# Nanobody edits against a Vibrio sulfatase-modifying factor enzyme domain-containing protein

Target, the Vibrio protein: MEHDKAWNRLSYNSAIKVCSDLDMHLVSNSEWQALVDSKVMVNNQWPLQMPYWGDGQMGLFTNGKVSPLKGNTLLNVVCVGK

Starting nanobody, numbered sequentially like the target: EVQLVESGGGLVQPGGSLRLSCAASGFTISSYSMAWFRQAPGKEREGVSGITSSGGYTYYADSVKGRFTISSDNAKNTVYLQMNSLRPEDTAVYYCARAYIFVGADGFILKADYWGKGTLVTVSS

Predicted structure:
Amino acid sequence: MEHDKAWNRLSYNSAIKVCSDLDMHLVSNSEWQALVDSKVMVNNQWPLQMPYWGDGQMGLFTNGKVSPLKGNTLLNVVCVGK
Amino acid sequence: EVQLVESGGGLVQPGGSLRLSCAASGFTISSYSMAWFRQAPGKEREGVSGITSSGGYTYYADSVKGRFTISSDNAKNTVYLQMNSLRPEDTAVYYCARAYIFVGADGFILKADYWGKGTLVTVSS
Repeated sequence: MEHDKAWNRLSYNSAIKVCSDLDMHLVSNSEWQALVDSKVMVNNQWPLQMPYWGDGQMGLFTNGKVSPLKGNTLLNVVCVGK
Repeated sequence: EVQLVESGGGLVQPGGSLRLSCAASGFTISSYSMAWFRQAPGKEREGVSGITSSGGYTYYADSVKGRFTISSDNAKNTVYLQMNSLRPEDTAVYYCARAYIFVGADGFILKADYWGKGTLVTVSS
């Protein structure tokens, strides 16, 4: 839990860079669905006021919906490592 | 077959230390993120710590940060949890897991796909 605010409201390309700096990547559609279904984001008080960037330039919506968005859209970021 | 076998649990006094080990087989830990979870009696299982497949990044629940250290040894295909300054509230069964680590601005989330059998840690006077 770092105080770095660079993770909020980032363009798609900036979101990719944040994740790659951690040896991670943006979340896939199936990984997002698993997060939403588990309710762990709610339980950990992650921000849900706007969508997150996903792999393939996808907007990941808090209701589980996934759809393409323009890359200059400013969204929240979540990274995943396997 | 994926197997995770924890060891190193036991009875320890408050302020003491224990080192847990998790021997993995059926996969190489250098290819996956690994994690420790714990479950205290009557409570849900909770994430404790995670380590990326590269070993370059580690994550800790706030309740253990500064006291616990996760590490890995690829040559032994083994993950460790060094637990220092133990408290009675650390009493739990500790589980090793193969996991995904999700990282956001406000913290991290661990999602396990394989679990070990667990090892009991009791912190008591």

All structures and changes in binding described here were computed, not measured.

## The CDR1 edge and the CDR3 core

The first candidate carried S31D in the binder's CDR1, where serine grazed target K82. Predicted affinity was essentially unchanged, so the starting design remained the incumbent. Aspartate also only grazed K82, probably too peripheral to exploit its charge.

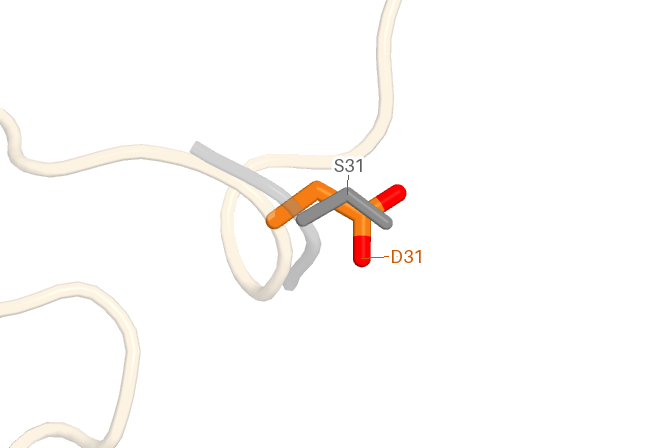
S31D, with no target residue near enough to draw; close-ups show old side chains in gray, new ones in orange and target residues in blue. The close-ups each come from a single predicted structure, whose polar contacts are dashed; some don't hold up in repeat predictions, and the text doesn't count them.

A99L and A105W enlarged CDR3 alanines that had brushed target G81 and rested on target W7, respectively. The pair was predicted to destabilize the complex severely. No reliable binding arrangement emerged, leaving crowding at either site as only a guess.

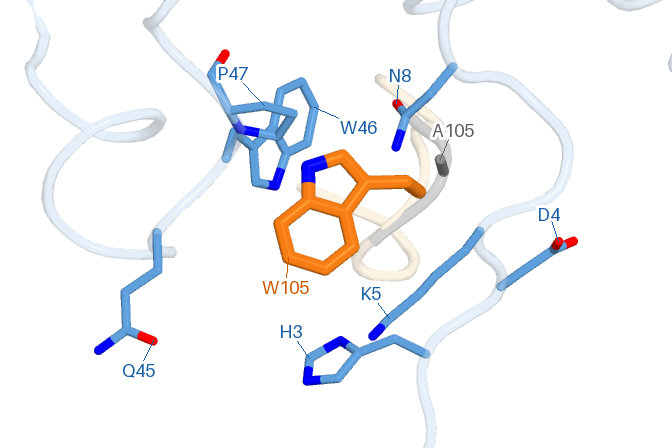
A105W near target K5, N8, W46 and P47.

I101L altered a CDR3 residue that lay against target M24 and shared a backbone hydrogen bond with target G81. It was inferior by the score. Leucine kept both interactions, so the contacts do not explain the loss; isoleucine's β-branch may better support an extended backbone.

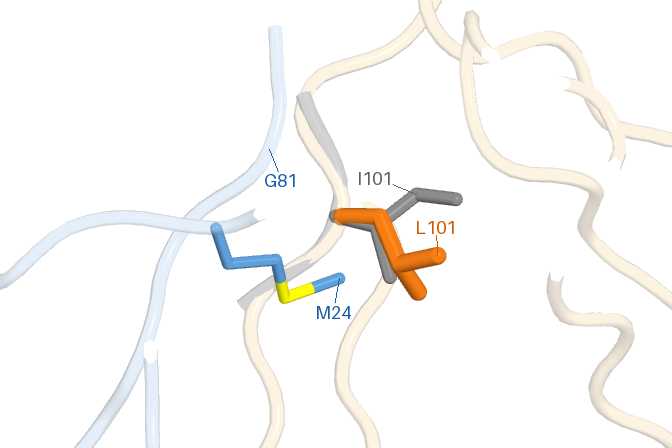
I101L beside target M24 and G81.

## CDR2 and the neighboring CDR3 surface

In CDR2, T52S and Y59F trimmed residues facing target M24, which threonine skimmed and tyrosine leaned on. The candidate scored level with the incumbent and was not kept. S52 had no lasting contact, F59 stayed on M24, and hydrogen bonding to the target K82 backbone passed from binder S53 to S33. The Y59 hydroxyl seemed dispensable.

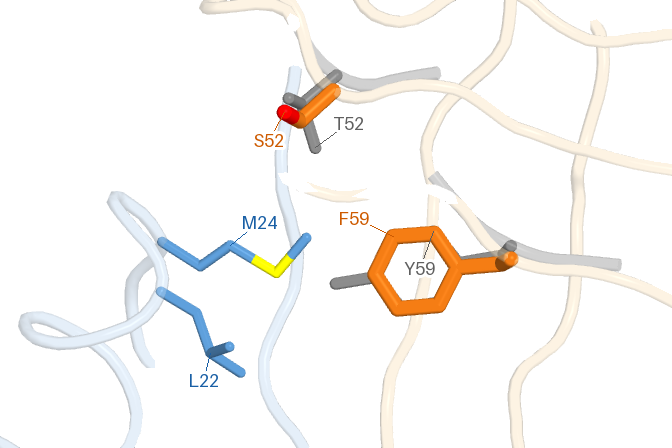
T52S and Y59F near target L22 and M24.

Next came F102L and G104M in CDR3. Phenylalanine had nestled among target V27, E31, L35, V78 and V80, while glycine lightly met target W7, W46 and V77. Predicted affinity decreased. L102 touched target L35, W46 and V80, and M104 reached W46 and V78. Losing the ring's reach toward V27 and E31 may have mattered, though neither edit was tested alone.

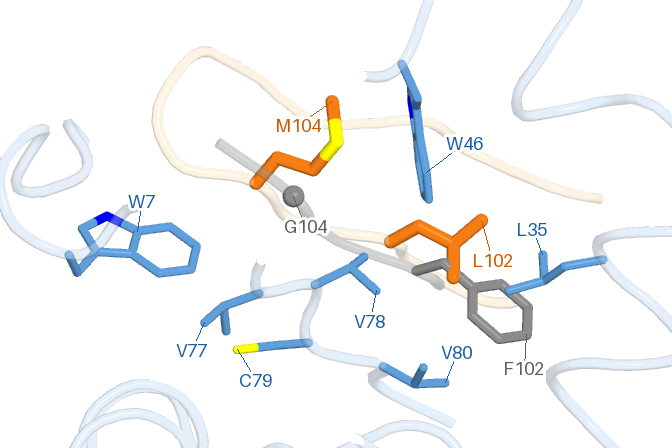
F102L and G104M among target W7, L35, W46, V78 and V80.

A99L, at the alanine bordering target G81, was then paired with D106E, whose aspartate had only fringe contact with target M1 and P47. This was far inferior by the score. E106 hydrogen-bonded to target H3 and lay along W46 and P47, but L99 found no steady partner, and binder Y59 left target M24. Suspicion fell on A99L, common to both large losses so far, without proof.

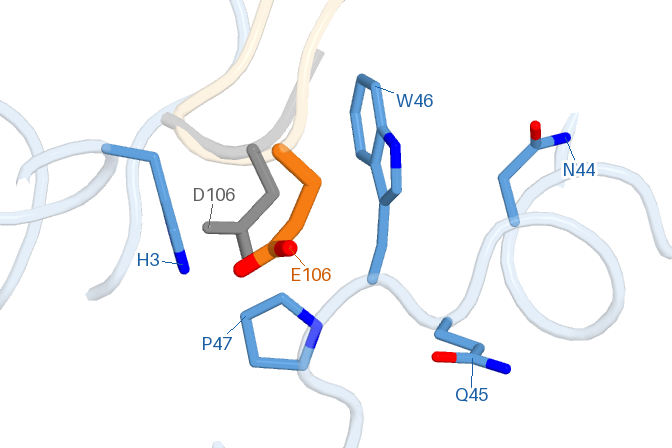
D106E near target H3, W46 and P47.

Y57H replaced a CDR2 tyrosine that rested on target L22 and hydrogen-bonded to the target D21 backbone. The edit was predicted to stabilize the complex, and this candidate became the incumbent. Histidine retained only the L22 contact. In CDR3, A105 and D106 gained backbone hydrogen bonds with target K5, while contacts with target W7, M24 and V78 thinned. The smaller ring may have let the binder settle differently.

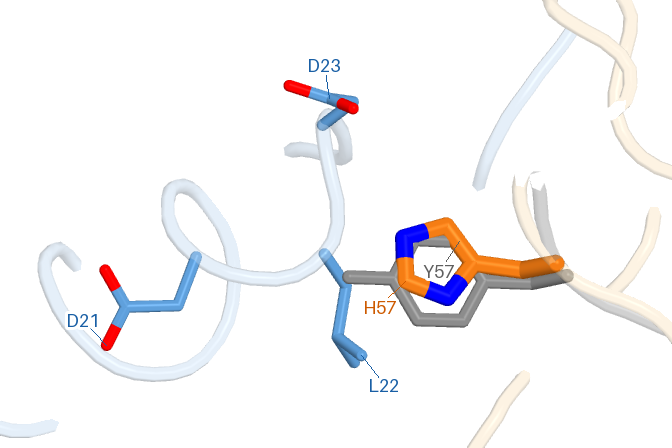
Y57H beside target D21, L22 and D23.

## CDR3 between target E31 and W46

F102Y and G104F changed the ring lying on target V27, E31, L35 and V80, and the glycine loosely bordering target K5, A6, W7, W46 and V78. Predicted affinity fell. Y102 left V27 and E31 and picked up W46 and V78, while F104 met target K5, W46, Y52 and V78. The backbone bonds to K5 disappeared, suggesting that this loop accommodated the two rings poorly.

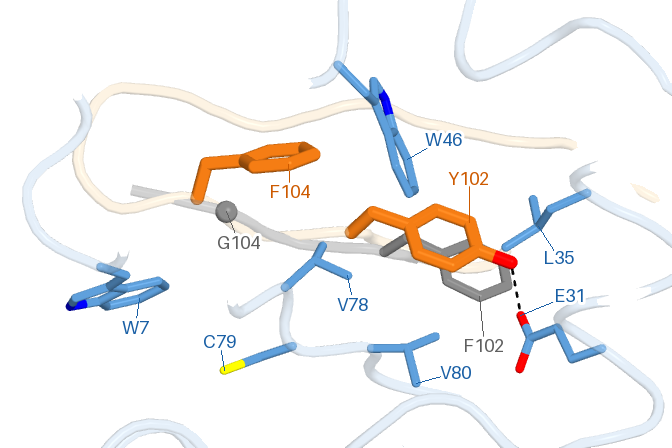
F102Y and G104F among target W7, E31, L35, W46 and V78.

The same F102Y was combined with Y100K, replacing a CDR3 tyrosine that covered target V80 and K82. The score hardly moved, and the incumbent stayed. K100 formed a salt bridge with target E31 and kept V80, while Y102 touched target V27, L35, V78 and V80. Binder Y32 and S53 lost their contacts with target K82, although S33 gained one, so gains and losses may have cancelled.

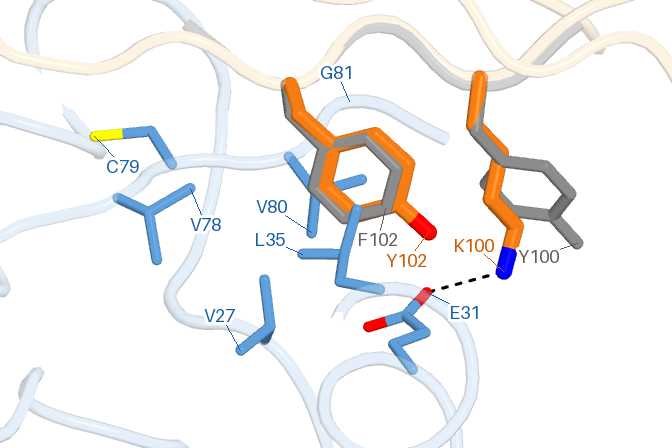
Y100K and F102Y near target V27, E31, L35 and V80.

I101R and I109L exchanged CDR3 isoleucines, the first backbone-bonded to target G81, the second seated against target L35, V40 and W46. The predicted destabilization was large. R101 kept the backbone bond, and L109 traded L35 for target M41 and N44. Binder Y59 and F102 also lost target M24 and E31, respectively. A charge beside nonpolar M24 could have been costly, as could the shift at 109.

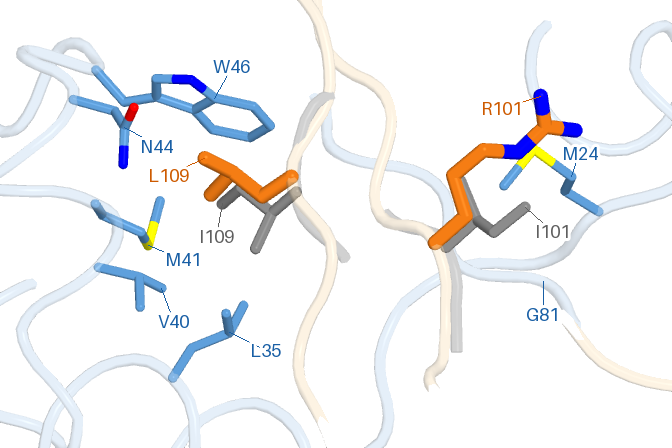
I101R and I109L with target M24, L35, V40, W46 and G81.

G104L and G107P replaced CDR3 glycines that both skirted target K5 and W46. Predicted affinity dropped sharply. The complex could not be modelled with confidence; proline may have forced an unsuitable turn, or leucine may have fitted badly.

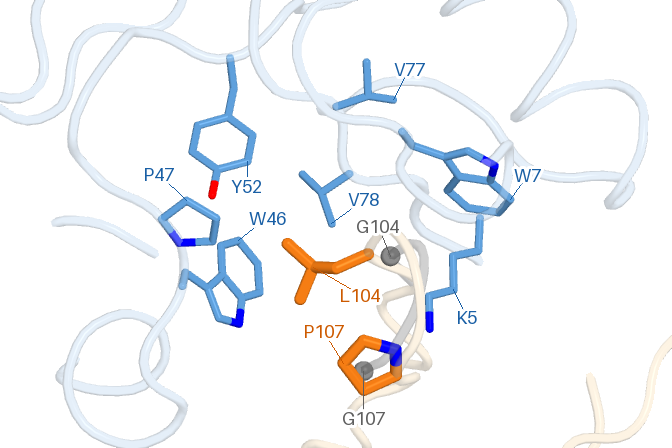
G104L and G107P near target K5, W7, W46 and Y52.

Y100W enlarged the ring over target V80 and K82, while V103N changed a valine that touched target L22 and M24 and bonded through its backbone to target C79. The candidate was greatly inferior by the score, with no dependable docking geometry. An amide in valine's nonpolar niche was a plausible cause, inseparable from the added tryptophan bulk.

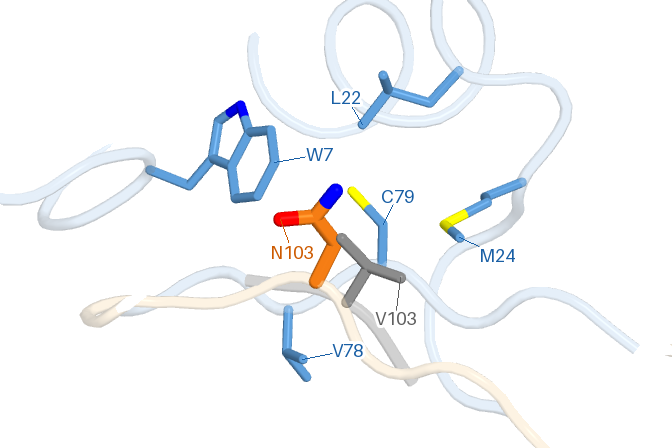
V103N among target W7, L22, M24 and C79.

G104F and G107S were tried together at the glycines that lightly flanked target W46. Predicted affinity increased, and both edits joined the incumbent. F104 sat among target W7, W46, P47 and Y52, and S107 both leaned on and hydrogen-bonded to W46, although the backbone bonds to target K5 were lost. Because G104F had earlier been part of a losing pair, its fit in this aromatic patch probably depended on its neighbors, perhaps S107.

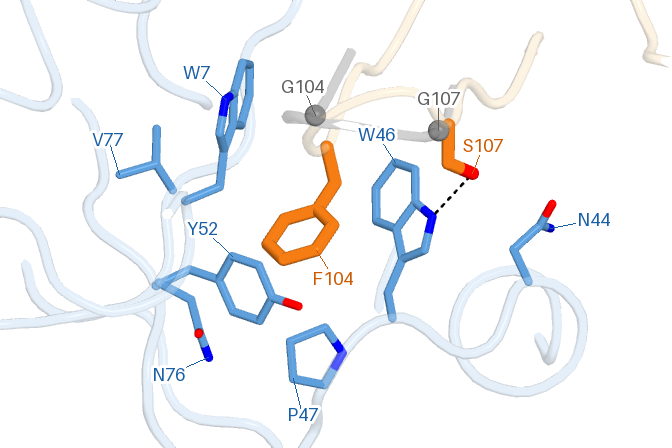
G104F and G107S with target W7, W46, P47 and Y52.

## The target helix around L35

F102Y was now paired with K111L. The phenylalanine spanned target V27, E31, L35, W46, V78 and V80, while the CDR3 lysine only brushed target A34, S38 and V40. Superior by the score, this candidate became the incumbent. Y102 kept all the ring's contacts and added a hydrogen bond to the E31 backbone, and L111 settled on L35 and S38. A satisfied hydroxyl and better nonpolar cover of the helix could each have helped.

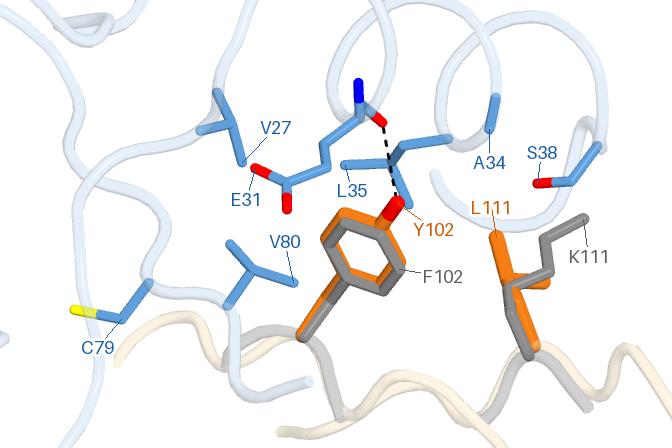
F102Y and K111L beside target V27, E31, L35 and S38.

L111Y put a ring where leucine met target L35 and S38. It was predicted to destabilize the complex. Y111 held no consistent contact, and binder Y102 lost both its packing and its hydrogen bond with target E31. The larger side chain apparently fitted the helix poorly and disturbed its neighbor.

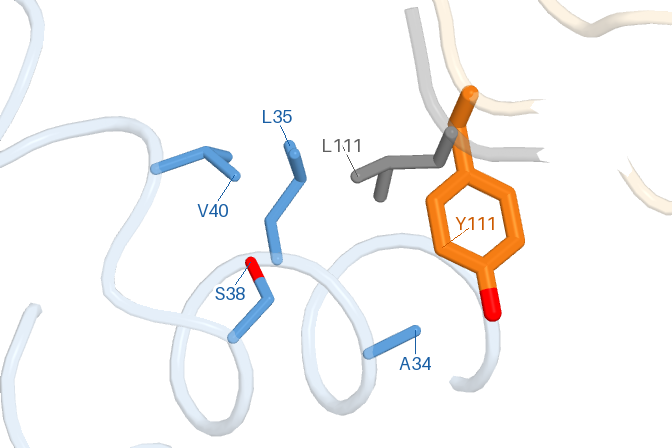
L111Y near target A34, L35, S38 and V40.

## Around target W7 and K82

F104I removed the binder ring lodged among target W7, W46, P47 and Y52. Predicted affinity decreased steeply. Isoleucine reached only target W46 and V78, while binder S107 lost W46 and I109 lost target L35. This single edit suggested that the ring both filled the patch and positioned the surrounding loop.

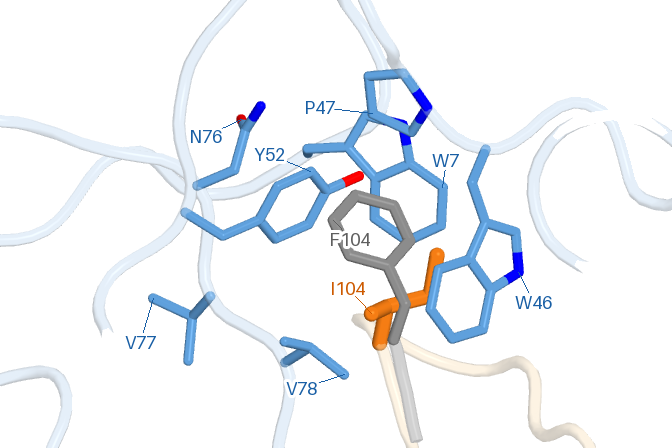
F104I among target W7, W46, P47, Y52 and V78.

S53Y enlarged a CDR2 serine in glancing contact with target K82. The candidate proved inferior by the score. Tyrosine merely skimmed target D23 and K82, and the contacts offered no clear reason for the decline.

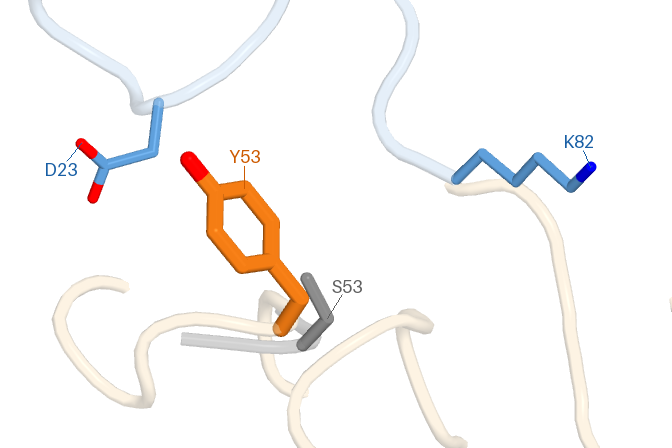
S53Y near target D23 and K82.

Y102R and A105R put arginines in place of the tyrosine bonded to the target E31 backbone and the alanine resting on target W7. They were predicted to destabilize the complex greatly. R102 kept target L35, W46 and V80 and bonded to the G81 backbone, but lost V27, E31 and V78. R105 kept W7 and hydrogen-bonded to target N8. Binder Y32, S33 and Y100 also lost contacts along target V80 to K82. The new polar bonds probably could not repay the lost packing.

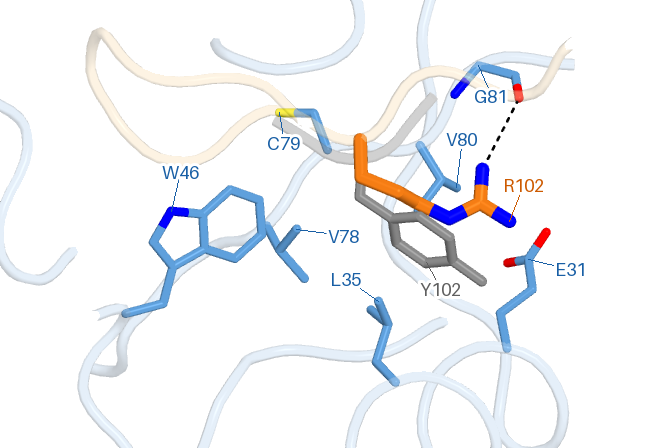
Y102R among target E31, L35, W46, V80 and G81.

## What the target wants

The best design carried Y57H, F102Y, G104F, G107S and K111L. It was far superior to the start by the score, with a confidently modelled interface.

Final nanobody: EVQLVESGGGLVQPGGSLRLSCAASGFTISSYSMAWFRQAPGKEREGVSGITSSGGHTYYADSVKGRFTISSDNAKNTVYLQMNSLRPEDTAVYYCARAYIYVFADSFILLADYWGKGTLVTVSS

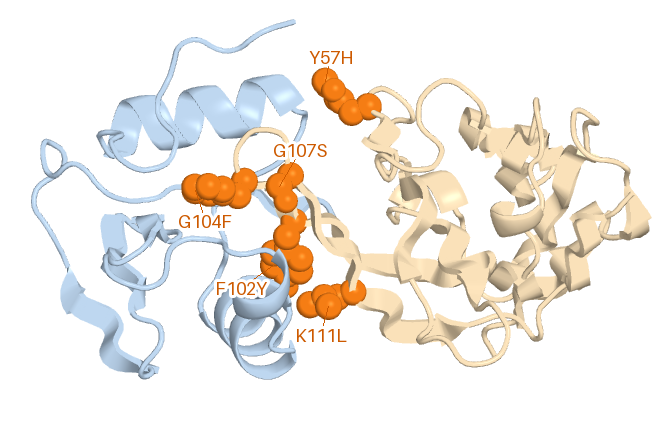
The final complex, with the target pale blue, the binder pale orange and side chains that differ from the start as orange spheres.

The predictions favor an interface carried by the binder's CDR3. I101 and V103 pair their backbones with target G81 and C79, with β-branched nonpolar side chains against target M24. Position 102 favors an aromatic ring between target L35 and V80, with tyrosine able to bond to the E31 backbone. Phenylalanine at 104, accompanied by serine at 107, suits the patch around target W7, W46 and Y52. Aliphatic I109 and L111 cover target L35.

At the rim, the predictions favor histidine at binder position 57, which touched target L22 and hydrogen-bonded to D23 in the final model. Binder Y59 covers target M24, and Y32, S33 and Y100 hold the target's end around K82.

Single edits argue against leucine at 101, isoleucine at 104, and tyrosine at 53 or 111. Less certainly, because they came in pairs, the predictions disfavor extra bulk at 99 or 105, arginine at 101 or 102, asparagine at 103 and proline at 107.